# Mutations in an antibody Fv against a Hexamita inflata ubiquitin-like domain

The binder covered a helical face and neighboring loops on a Hexamita inflata protein of the ubiquitin-like domain superfamily, possibly a single domain of it. This surface mixed aromatic and aliphatic side chains with charged ones and exposed backbone. The structures and binding effects described here, however plausible, were computed and not measured.

Target sequence: MTQNTRPTNQRAYDPTFSGNIIKIKINTIDLDTKDGFTAYKLRQMIVFTFHLICKPNSFDVYFEDQLLSDTLLTLADYGISNGSSLTLKYKK

Starting Fv: VH: QVQLQESGPGLVAPSQSLSITCTVSGFSLRISTVNWVRQPPGKGLEWLGMIKHNGSASYNSALKSRLSISKDNSKSQVFLKMNSLHTDDTARYYCARMNEADISYWGQGTTVTVSS VL: DIVLTQSPASLSASVGETVTITCRASGNIGVFLAWYQQKQGKSPQLLVYYATYLVDGVPSRFSGSGSGTQYSLKINSLQPDDFGSYYCQHIDRRPFTFGGGTKLEIK

Folding the sequences together gives this model.
Amino acid sequence: MTQNTRPTNQRAYDPTFSGNIIKIKINTIDLDTKDGFTAYKLRQMIVFTFHLICKPNSFDVYFEDQLLSDTLLTLADYGISNGSSLTLKYKK
Amino acid sequence: QVQLQESGPGLVAPSQSLSITCTVSGFSLRISTVNWVRQPPGKGLEWLGMIKHNGSASYNSALKSRLSISKDNSKSQVFLKMNSLHTDDTARYYCARMNEADISYWGQGTTVTVSS
Amino acid sequence: DIVLTQSPASLSASVGETVTITCRASGNIGVFLAWYQQKQGKSPQLLVYYATYLVDGVPSRFSGSGSGTQYSLKINSLQPDDFGSYYCQHIDRRPFTFGGGTKLEIK
Repeated sequence: MTQNTRPTNQRAYDPTFSGNIIKIKINTIDLDTKDGFTAYKLRQMIVFTFHLICKPNSFDVYFEDQLLSDTLLTLADYGISNGSSLTLKYKK
Repeated sequence: QVQLQESGPGLVAPSQSLSITCTVSGFSLRISTVNWVRQPPGKGLEWLGMIKHNGSASYNSALKSRLSISKDNSKSQVFLKMNSLHTDDTARYYCARMNEADISYWGQGTTVTVSS
Repeated sequence: DIVLTQSPASLSASVGETVTITCRASGNIGVFLAWYQQKQGKSPQLLVYYATYLVDGVPSRFSGSGSGTQYSLKINSLQPDDFGSYYCQHIDRRPFTFGGGTKLEIK
């Protein structure tokens, strides 16, 4: 990590910083993502990466029996880190 | 049923502080975010910030030095405080729940006028 | 912060016309854009999420499009109920900024 002429704690000021790259599992299949991404973005990444034919809001995502019900929270906010396993379940 | 309602002072003098309370029902502040948005008369929407489930907050960078968002989970209340008011802080202030991609819930808003 | 620039700022149109409102982002926000409608005196109402999906109950004459930095909301065959203000908002990263708005008025 390299700092330049920016103020002290420049990483904390960078609004585009999306956190650390992590590898997680979605129903046992690996997904590379970032722990600073919101659950909102994770849903779209799942649809895109796995070539799903559905809307990003047509399934629920769980971590350790916790529903990721607030799409504005980040993966880190939910305690998701490298090696975490998540479960997808279609709604209804 | 999800509901949010803002309560504020109405009229405030410049240089003073603004305090607005958002009272929520139908969901838990322990697992949800709440957003604050304002709208000056005849103008557009401005995102002010949000409070997370864990009590930490994120702010609009232009206003961060004057804003504080906090909550009381047991009272189902979220608080917005803004210091050093200017007349251009006159606006309708909303709290909103935007937790799901395809649904948002907004309070009716409360008007705050900053005038001497 | 990502700046969303809407155009036009206002427009006048007649019932039955088709209008298009645009939103341009200052940086790539993918498909993480929403559209809101706000009637005078009312709170905003969500119309479109993930740039292109309509909220249940929104008439099919509304359509959203775009990805990356350029987005549009199109309203075919305008109805009296469609007049009001329209806002884009991005949900890519905090702060979740809004566009400046487009006021759609009856001609």

HC and LC denote the binder's heavy and light chains, each numbered sequentially. Initially, the HC lay along target D70, T71, L73 and D77, and the LC mainly around target Y40, K41, Q44 and K55 to N57. Each variant was built on and compared with the current lead, and its mutations were carried forward only if it became the new lead.

## 1. HC 32 and LC 49

Changing S to A at HC position 32 and Y to F at LC position 49 was predicted to impair binding severely. No reliable complex emerged. HC S32 had only grazed target D70, whereas LC Y49, a framework residue, had hydrogen-bonded to target N57. Phenylalanine lacks the necessary hydroxyl, which may have contributed.

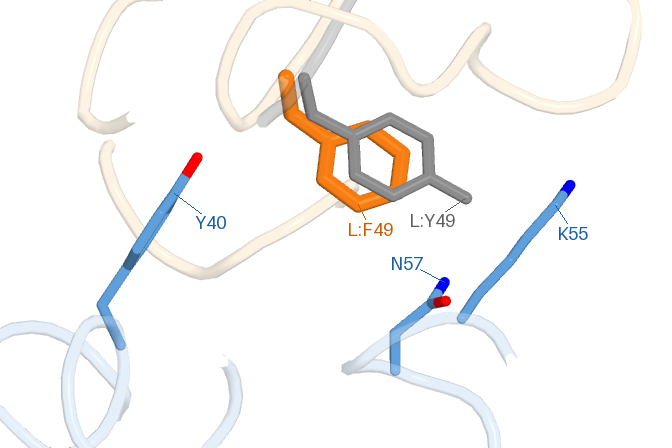
LC Y to F at position 49, overlaid on the earlier pose near target Y40, K55 and N57, with the old side chain gray, the new one orange and target residues blue. Throughout, dashed lines are the polar contacts of just the one model drawn; only those that persist from model to model count as bonds in the text.

## 2. HC 52, HC 100 and LC 49

A variant with K to R at HC position 52, E to G at HC position 100 and Y to F at LC position 49 was far inferior by the score. Its placement was uncertain. HC K52 had formed a salt bridge with target D77, and HC E100 had skimmed target S69 and T71. Arginine preserves the charge, so the missing tyrosine hydroxyl or a glycine-loosened CDR-H3 were possible causes.

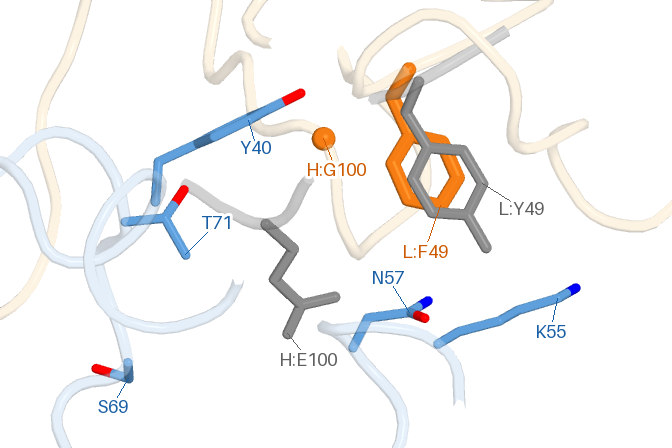
LC Y to F at position 49 and HC E to G at position 100, overlaid on the earlier pose near target N57, S69 and T71.

## 3. HC 32 and LC 92

Introducing S to Y at HC position 32 and D to Y at LC position 92 was computed to be highly unfavorable. The binding mode was unresolved. Tyrosine could not reproduce the salt bridge from LC D92 to target K41, and a second tyrosine added bulk near target D70.

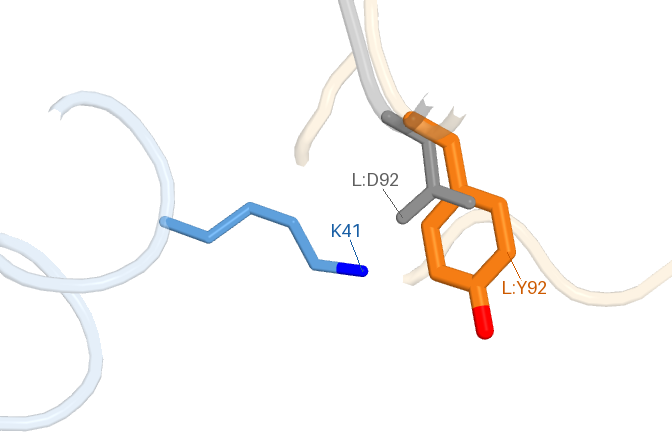
LC D to Y at position 92, overlaid on the earlier pose beside target K41.

## 4. HC 31, LC 32 and LC 96

Three mutations, I to F at HC position 31, F to L at LC position 32 and F to W at LC position 96, were expected to reduce affinity greatly. No dependable model resulted. HC I31 had been peripheral, LC F32 had rested against target Y40, K41 and Q44, and LC F96 against target L72. The enlarged side chains may have crowded the interface.

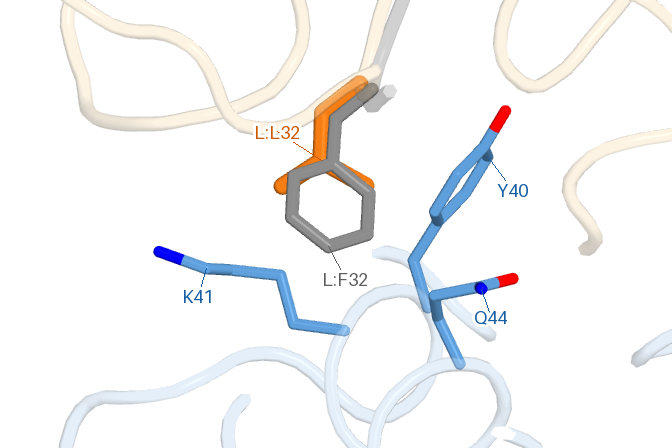
LC F to L at position 32, overlaid on the earlier pose near target Y40, K41 and Q44.

## 5. HC 99, LC 32 and LC 50

Combining N to Q at HC position 99, F to L at LC position 32 and Y to R at LC position 50 was predicted to impair binding substantially. HC Q99 retained its backbone bonds to target T71, and LC L32 kept the phenylalanine's partners. LC R50, however, lost the tyrosine's hydrogen bond to the target Y40 backbone and its contact with target Q44. Its positive charge may also have been ill suited to the vicinity of target R43.

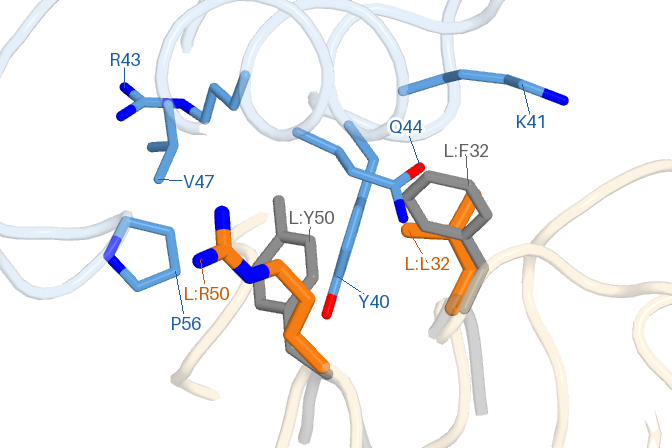
LC Y to R at position 50 and F to L at position 32, with target Y40, K41, R43, Q44 and P56.

## 6. HC 99 and LC 50

Pairing N to H at HC position 99 with Y to R at LC position 50 was computed to be very unfavorable. The Fv could not be placed with confidence. The shared arginine again cast suspicion on LC position 50, although histidine might also have disturbed CDR-H3 beside target D70 and T71.

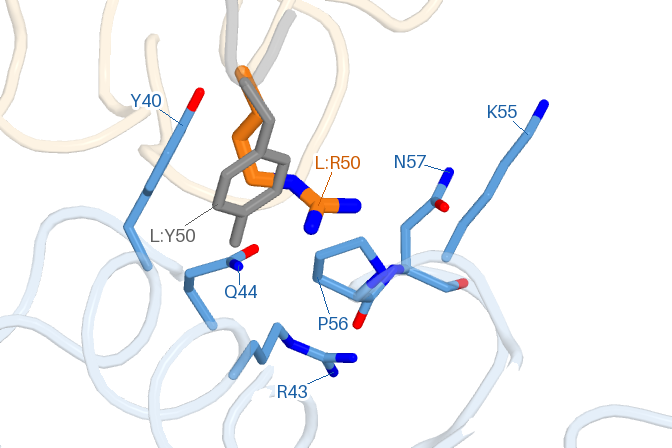
LC Y to R at position 50, overlaid on the earlier pose near target Y40, R43, Q44 and P56.

## 7. LC 31 and LC 32

In CDR-L1, V to H at LC position 31 with F to L at LC position 32 was expected to enhance affinity, and this variant became the current lead. LC H31 reached target F48, a plausible partner for its ring, whereas valine had touched target Q44. LC L32 still met target Y40, K41 and Q44, and HC M50 gained contact with target L72. The leucine therefore seemed unlikely to explain variants 4 and 5 by itself.

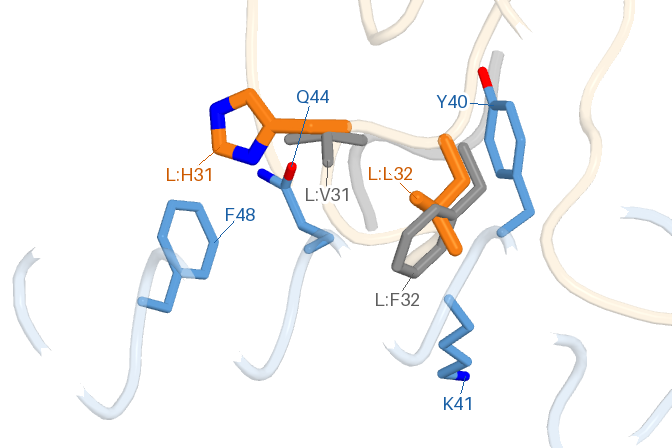
LC V to H at position 31 and F to L at position 32, with target Y40, K41, Q44 and F48.

## 8. HC 52 and LC 93

With K to Y at HC position 52 and R to W at LC position 93, the variant was markedly inferior by the score. HC Y52 stayed against target L73 but forfeited the salt bridge to target D77. LC W93 gave up the arginine's contact with target T16 and merely brushed target Y13 and F17. The Fv moved, and the aromatic rings apparently failed to compensate for the basic side chains.

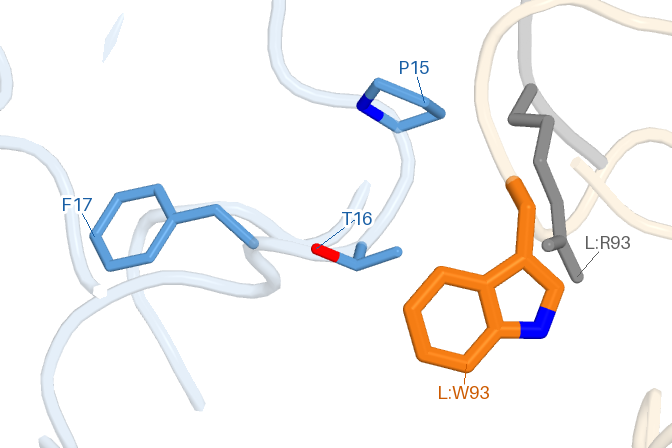
LC R to W at position 93, with target P15, T16 and F17.

## 9. HC 33 and LC 53

Substituting T to V at HC position 33 and Y to F at LC position 53 was expected to reduce affinity sharply. Each mutation removed a hydroxyl. LC F53 preserved the contacts with target K55 and P56, but HC V33 lost the side-chain hydrogen bond to target D70 while adding contact with target L72. Leaving that carboxylate beside a nonpolar group was the likelier cost.

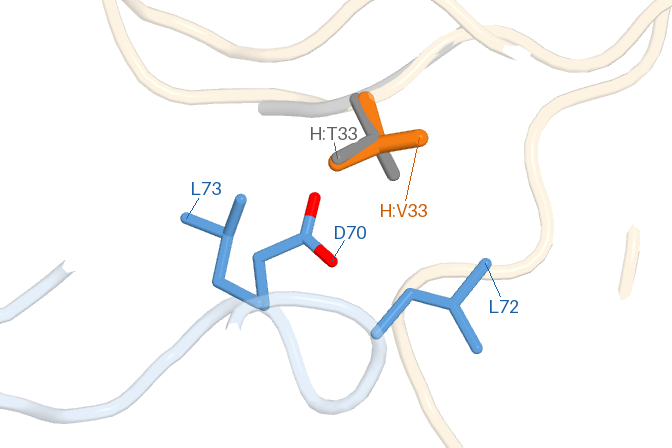
HC T to V at position 33, with target D70, L72 and L73.

## 10. HC 99 and LC 32

The mutations N to L at HC position 99 and L to Y at LC position 32 were computed to be unfavorable. LC Y32 kept the same neighbors, but HC L99 lost the backbone bonds to target T71 and touched only target S69. The Fv repositioned, creating a salt bridge from HC R97 to target D70 but bringing HC E100 near the like-charged target D60. That repulsion and the lost bonds may have outweighed the gain.

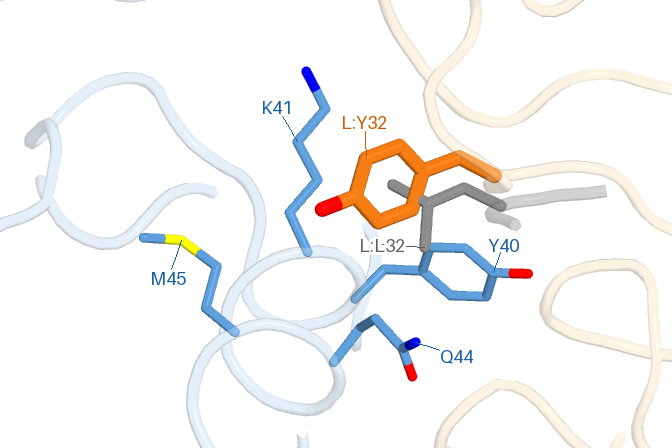
LC L to Y at position 32, with target Y40, K41, Q44 and M45.

## 11. HC 32 and LC 91

Making S to N at HC position 32 and I to L at LC position 91 was predicted to leave binding essentially unchanged, and the current lead was retained. HC N32 remained at the fringe of target D70, while LC L91 lay against target Y40 as isoleucine had. Both mutations conserved the local chemistry.

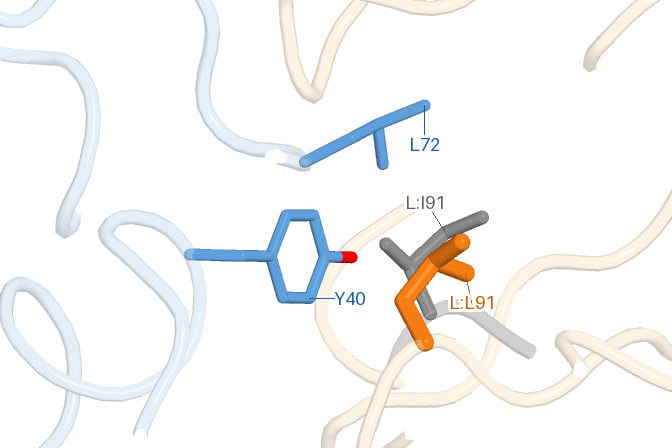
LC I to L at position 91, with target Y40 and L72.

## 12. HC 33, HC 102 and LC 33

The set of T to D at HC position 33, D to N at HC position 102 and L to V at LC position 33 was predicted to impair binding heavily. No credible arrangement was obtained. HC D33 would have replaced a hydrogen-bond donor to target D70 with a repelling charge. Altering HC D102, which had bonded to target N57, may have contributed, while LC L33 had scarcely reached target Y40.

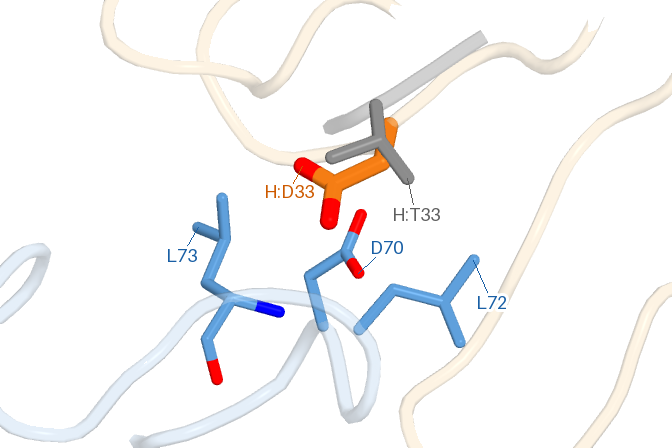
HC T to D at position 33, overlaid on the earlier pose near target D70, L72 and L73.

## 13. HC 103 and LC 32

Replacing I to P at HC position 103 and L to W at LC position 32 was computed to be strongly unfavorable. HC position 103 made no persistent target contact in either form, and LC W32 kept the leucine's partners. Nevertheless, HC N99 exchanged its backbone-to-backbone bond with target T71 for other hydrogen bonds and lost contact with target D70. Either proline's constraint or tryptophan's bulk could have displaced CDR-H3.

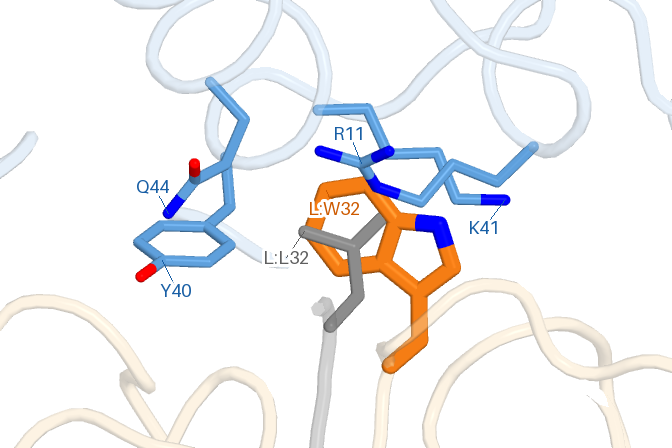
LC L to W at position 32, with target Y40, K41 and Q44.

## 14. HC 101, LC 91 and LC 92

A variant carrying A to P at HC position 101, I to L at LC position 91 and D to E at LC position 92 was superior by the score and became the current lead. Alanine had touched only target Y40, whereas HC P101 also reached target N57 and T71, possibly stiffening CDR-H3 as well. The longer LC E92 kept the salt bridge to target K41 and now also lay against that side chain. LC L91 stayed on target Y40 and, given variant 11, probably contributed less.

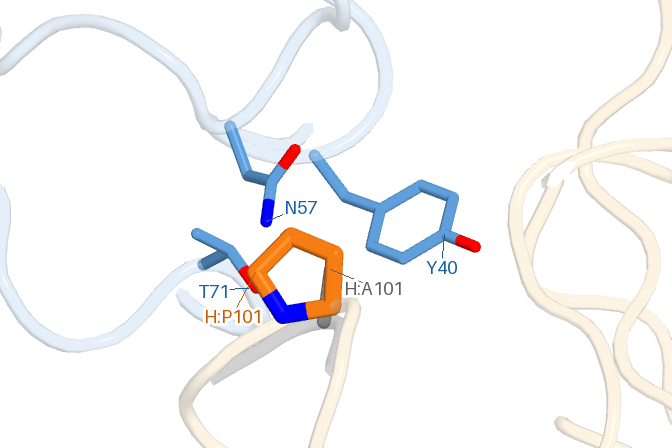
HC A to P at position 101, with target Y40, N57 and T71.

## 15. HC 99 and LC 32

Together, N to S at HC position 99 and L to T at LC position 32 were predicted to improve binding, giving a new lead. HC S99 preserved the backbone bonds to target T71 and added a hydrogen bond to target D70, whose carboxylate suits a hydroxyl donor. The smaller LC T32 held target Y40 and K41, while LC H31 took over target Q44. The LC L91 backbone also bonded to target T38, suggesting a closer fit, although the two mutations were not separated.

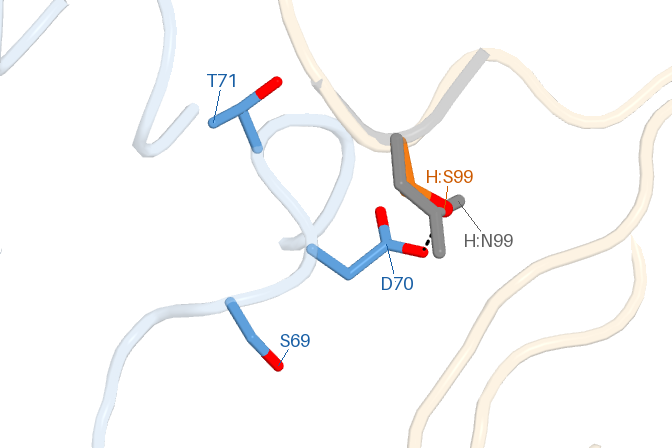
HC N to S at position 99, with target S69, D70 and T71.

## 16. HC 32, LC 49 and LC 50

Applying S to T at HC position 32, Y to F at LC position 49 and Y to K at LC position 50 was expected to reduce affinity drastically. HC T32 remained marginal, but LC F49 left target N57. Like arginine earlier, LC K50 lost the side-chain bond to the target Y40 backbone and the contact with target Q44. The Fv settled differently, and HC T33 no longer nestled against target D70 and L73.

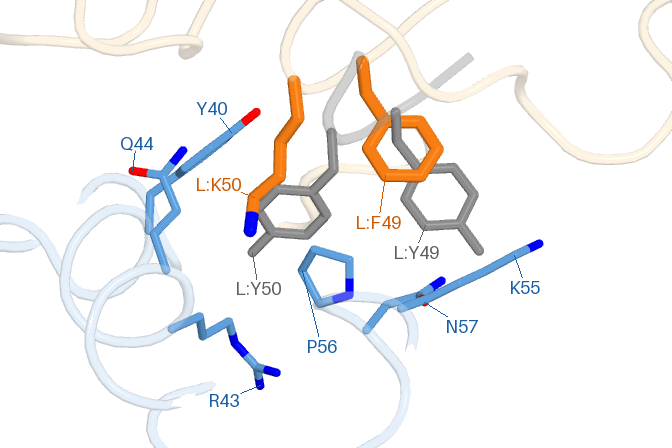
LC Y to K at position 50 and Y to F at position 49, with target Y40, R43, Q44, P56 and N57.

## 17. HC 100 and LC 50

The pairing of E to T at HC position 100 and Y to L at LC position 50 was inferior by the score. HC T100 only skirted target S69 and T71. LC L50 maintained contact with target Y40, Q44 and P56 but could not hydrogen-bond through its side chain. The penalty was milder than in the arginine and lysine variants, consistent with a preference for both nonpolar contact and a hydroxyl here.

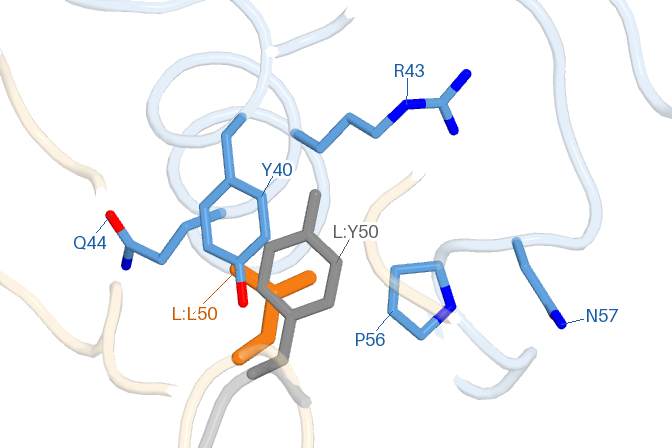
LC Y to L at position 50, with target Y40, R43, Q44, P56 and N57.

## Final design and target preferences

Variant 15 was the best overall, with a confidently modelled interface and binding predicted to be far better than at the start. It differed from the starting Fv by HC S99 and P101 and LC H31, T32, L91 and E92.

Final Fv: VH: QVQLQESGPGLVAPSQSLSITCTVSGFSLRISTVNWVRQPPGKGLEWLGMIKHNGSASYNSALKSRLSISKDNSKSQVFLKMNSLHTDDTARYYCARMSEPDISYWGQGTTVTVSS VL: DIVLTQSPASLSASVGETVTITCRASGNIGHTLAWYQQKQGKSPQLLVYYATYLVDGVPSRFSGSGSGTQYSLKINSLQPDDFGSYYCQHLERRPFTFGGGTKLEIK

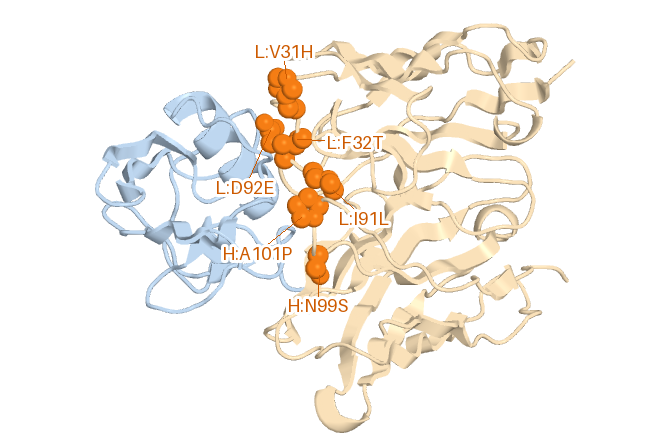
The final complex, with the target pale blue, the binder pale orange and side chains that differed from the start as orange spheres.

Because mutations were always made in groups, individual preferences remained inferences. Around target D70 and T71, the predictions favored small hydroxyl side chains at HC positions 33 and 99, with the CDR-H3 backbone bonds intact. Around target Y40, they favored tyrosine at LC position 50, proline at HC position 101, an aliphatic residue at LC position 91 and a compact one at LC position 32. Histidine at LC position 31 and tyrosine at LC position 49 suited the flanks, by target Q44 and N57 respectively.

Complementary charges were also favored: an acid at LC position 92 for target K41, and HC K52 and LC R94 for target D77. The predictions argued against breaking such salt bridges, placing valine or aspartate at HC position 33, enlarging HC position 99, or putting a positive charge at LC position 50 or a bulky aromatic ring at LC position 32.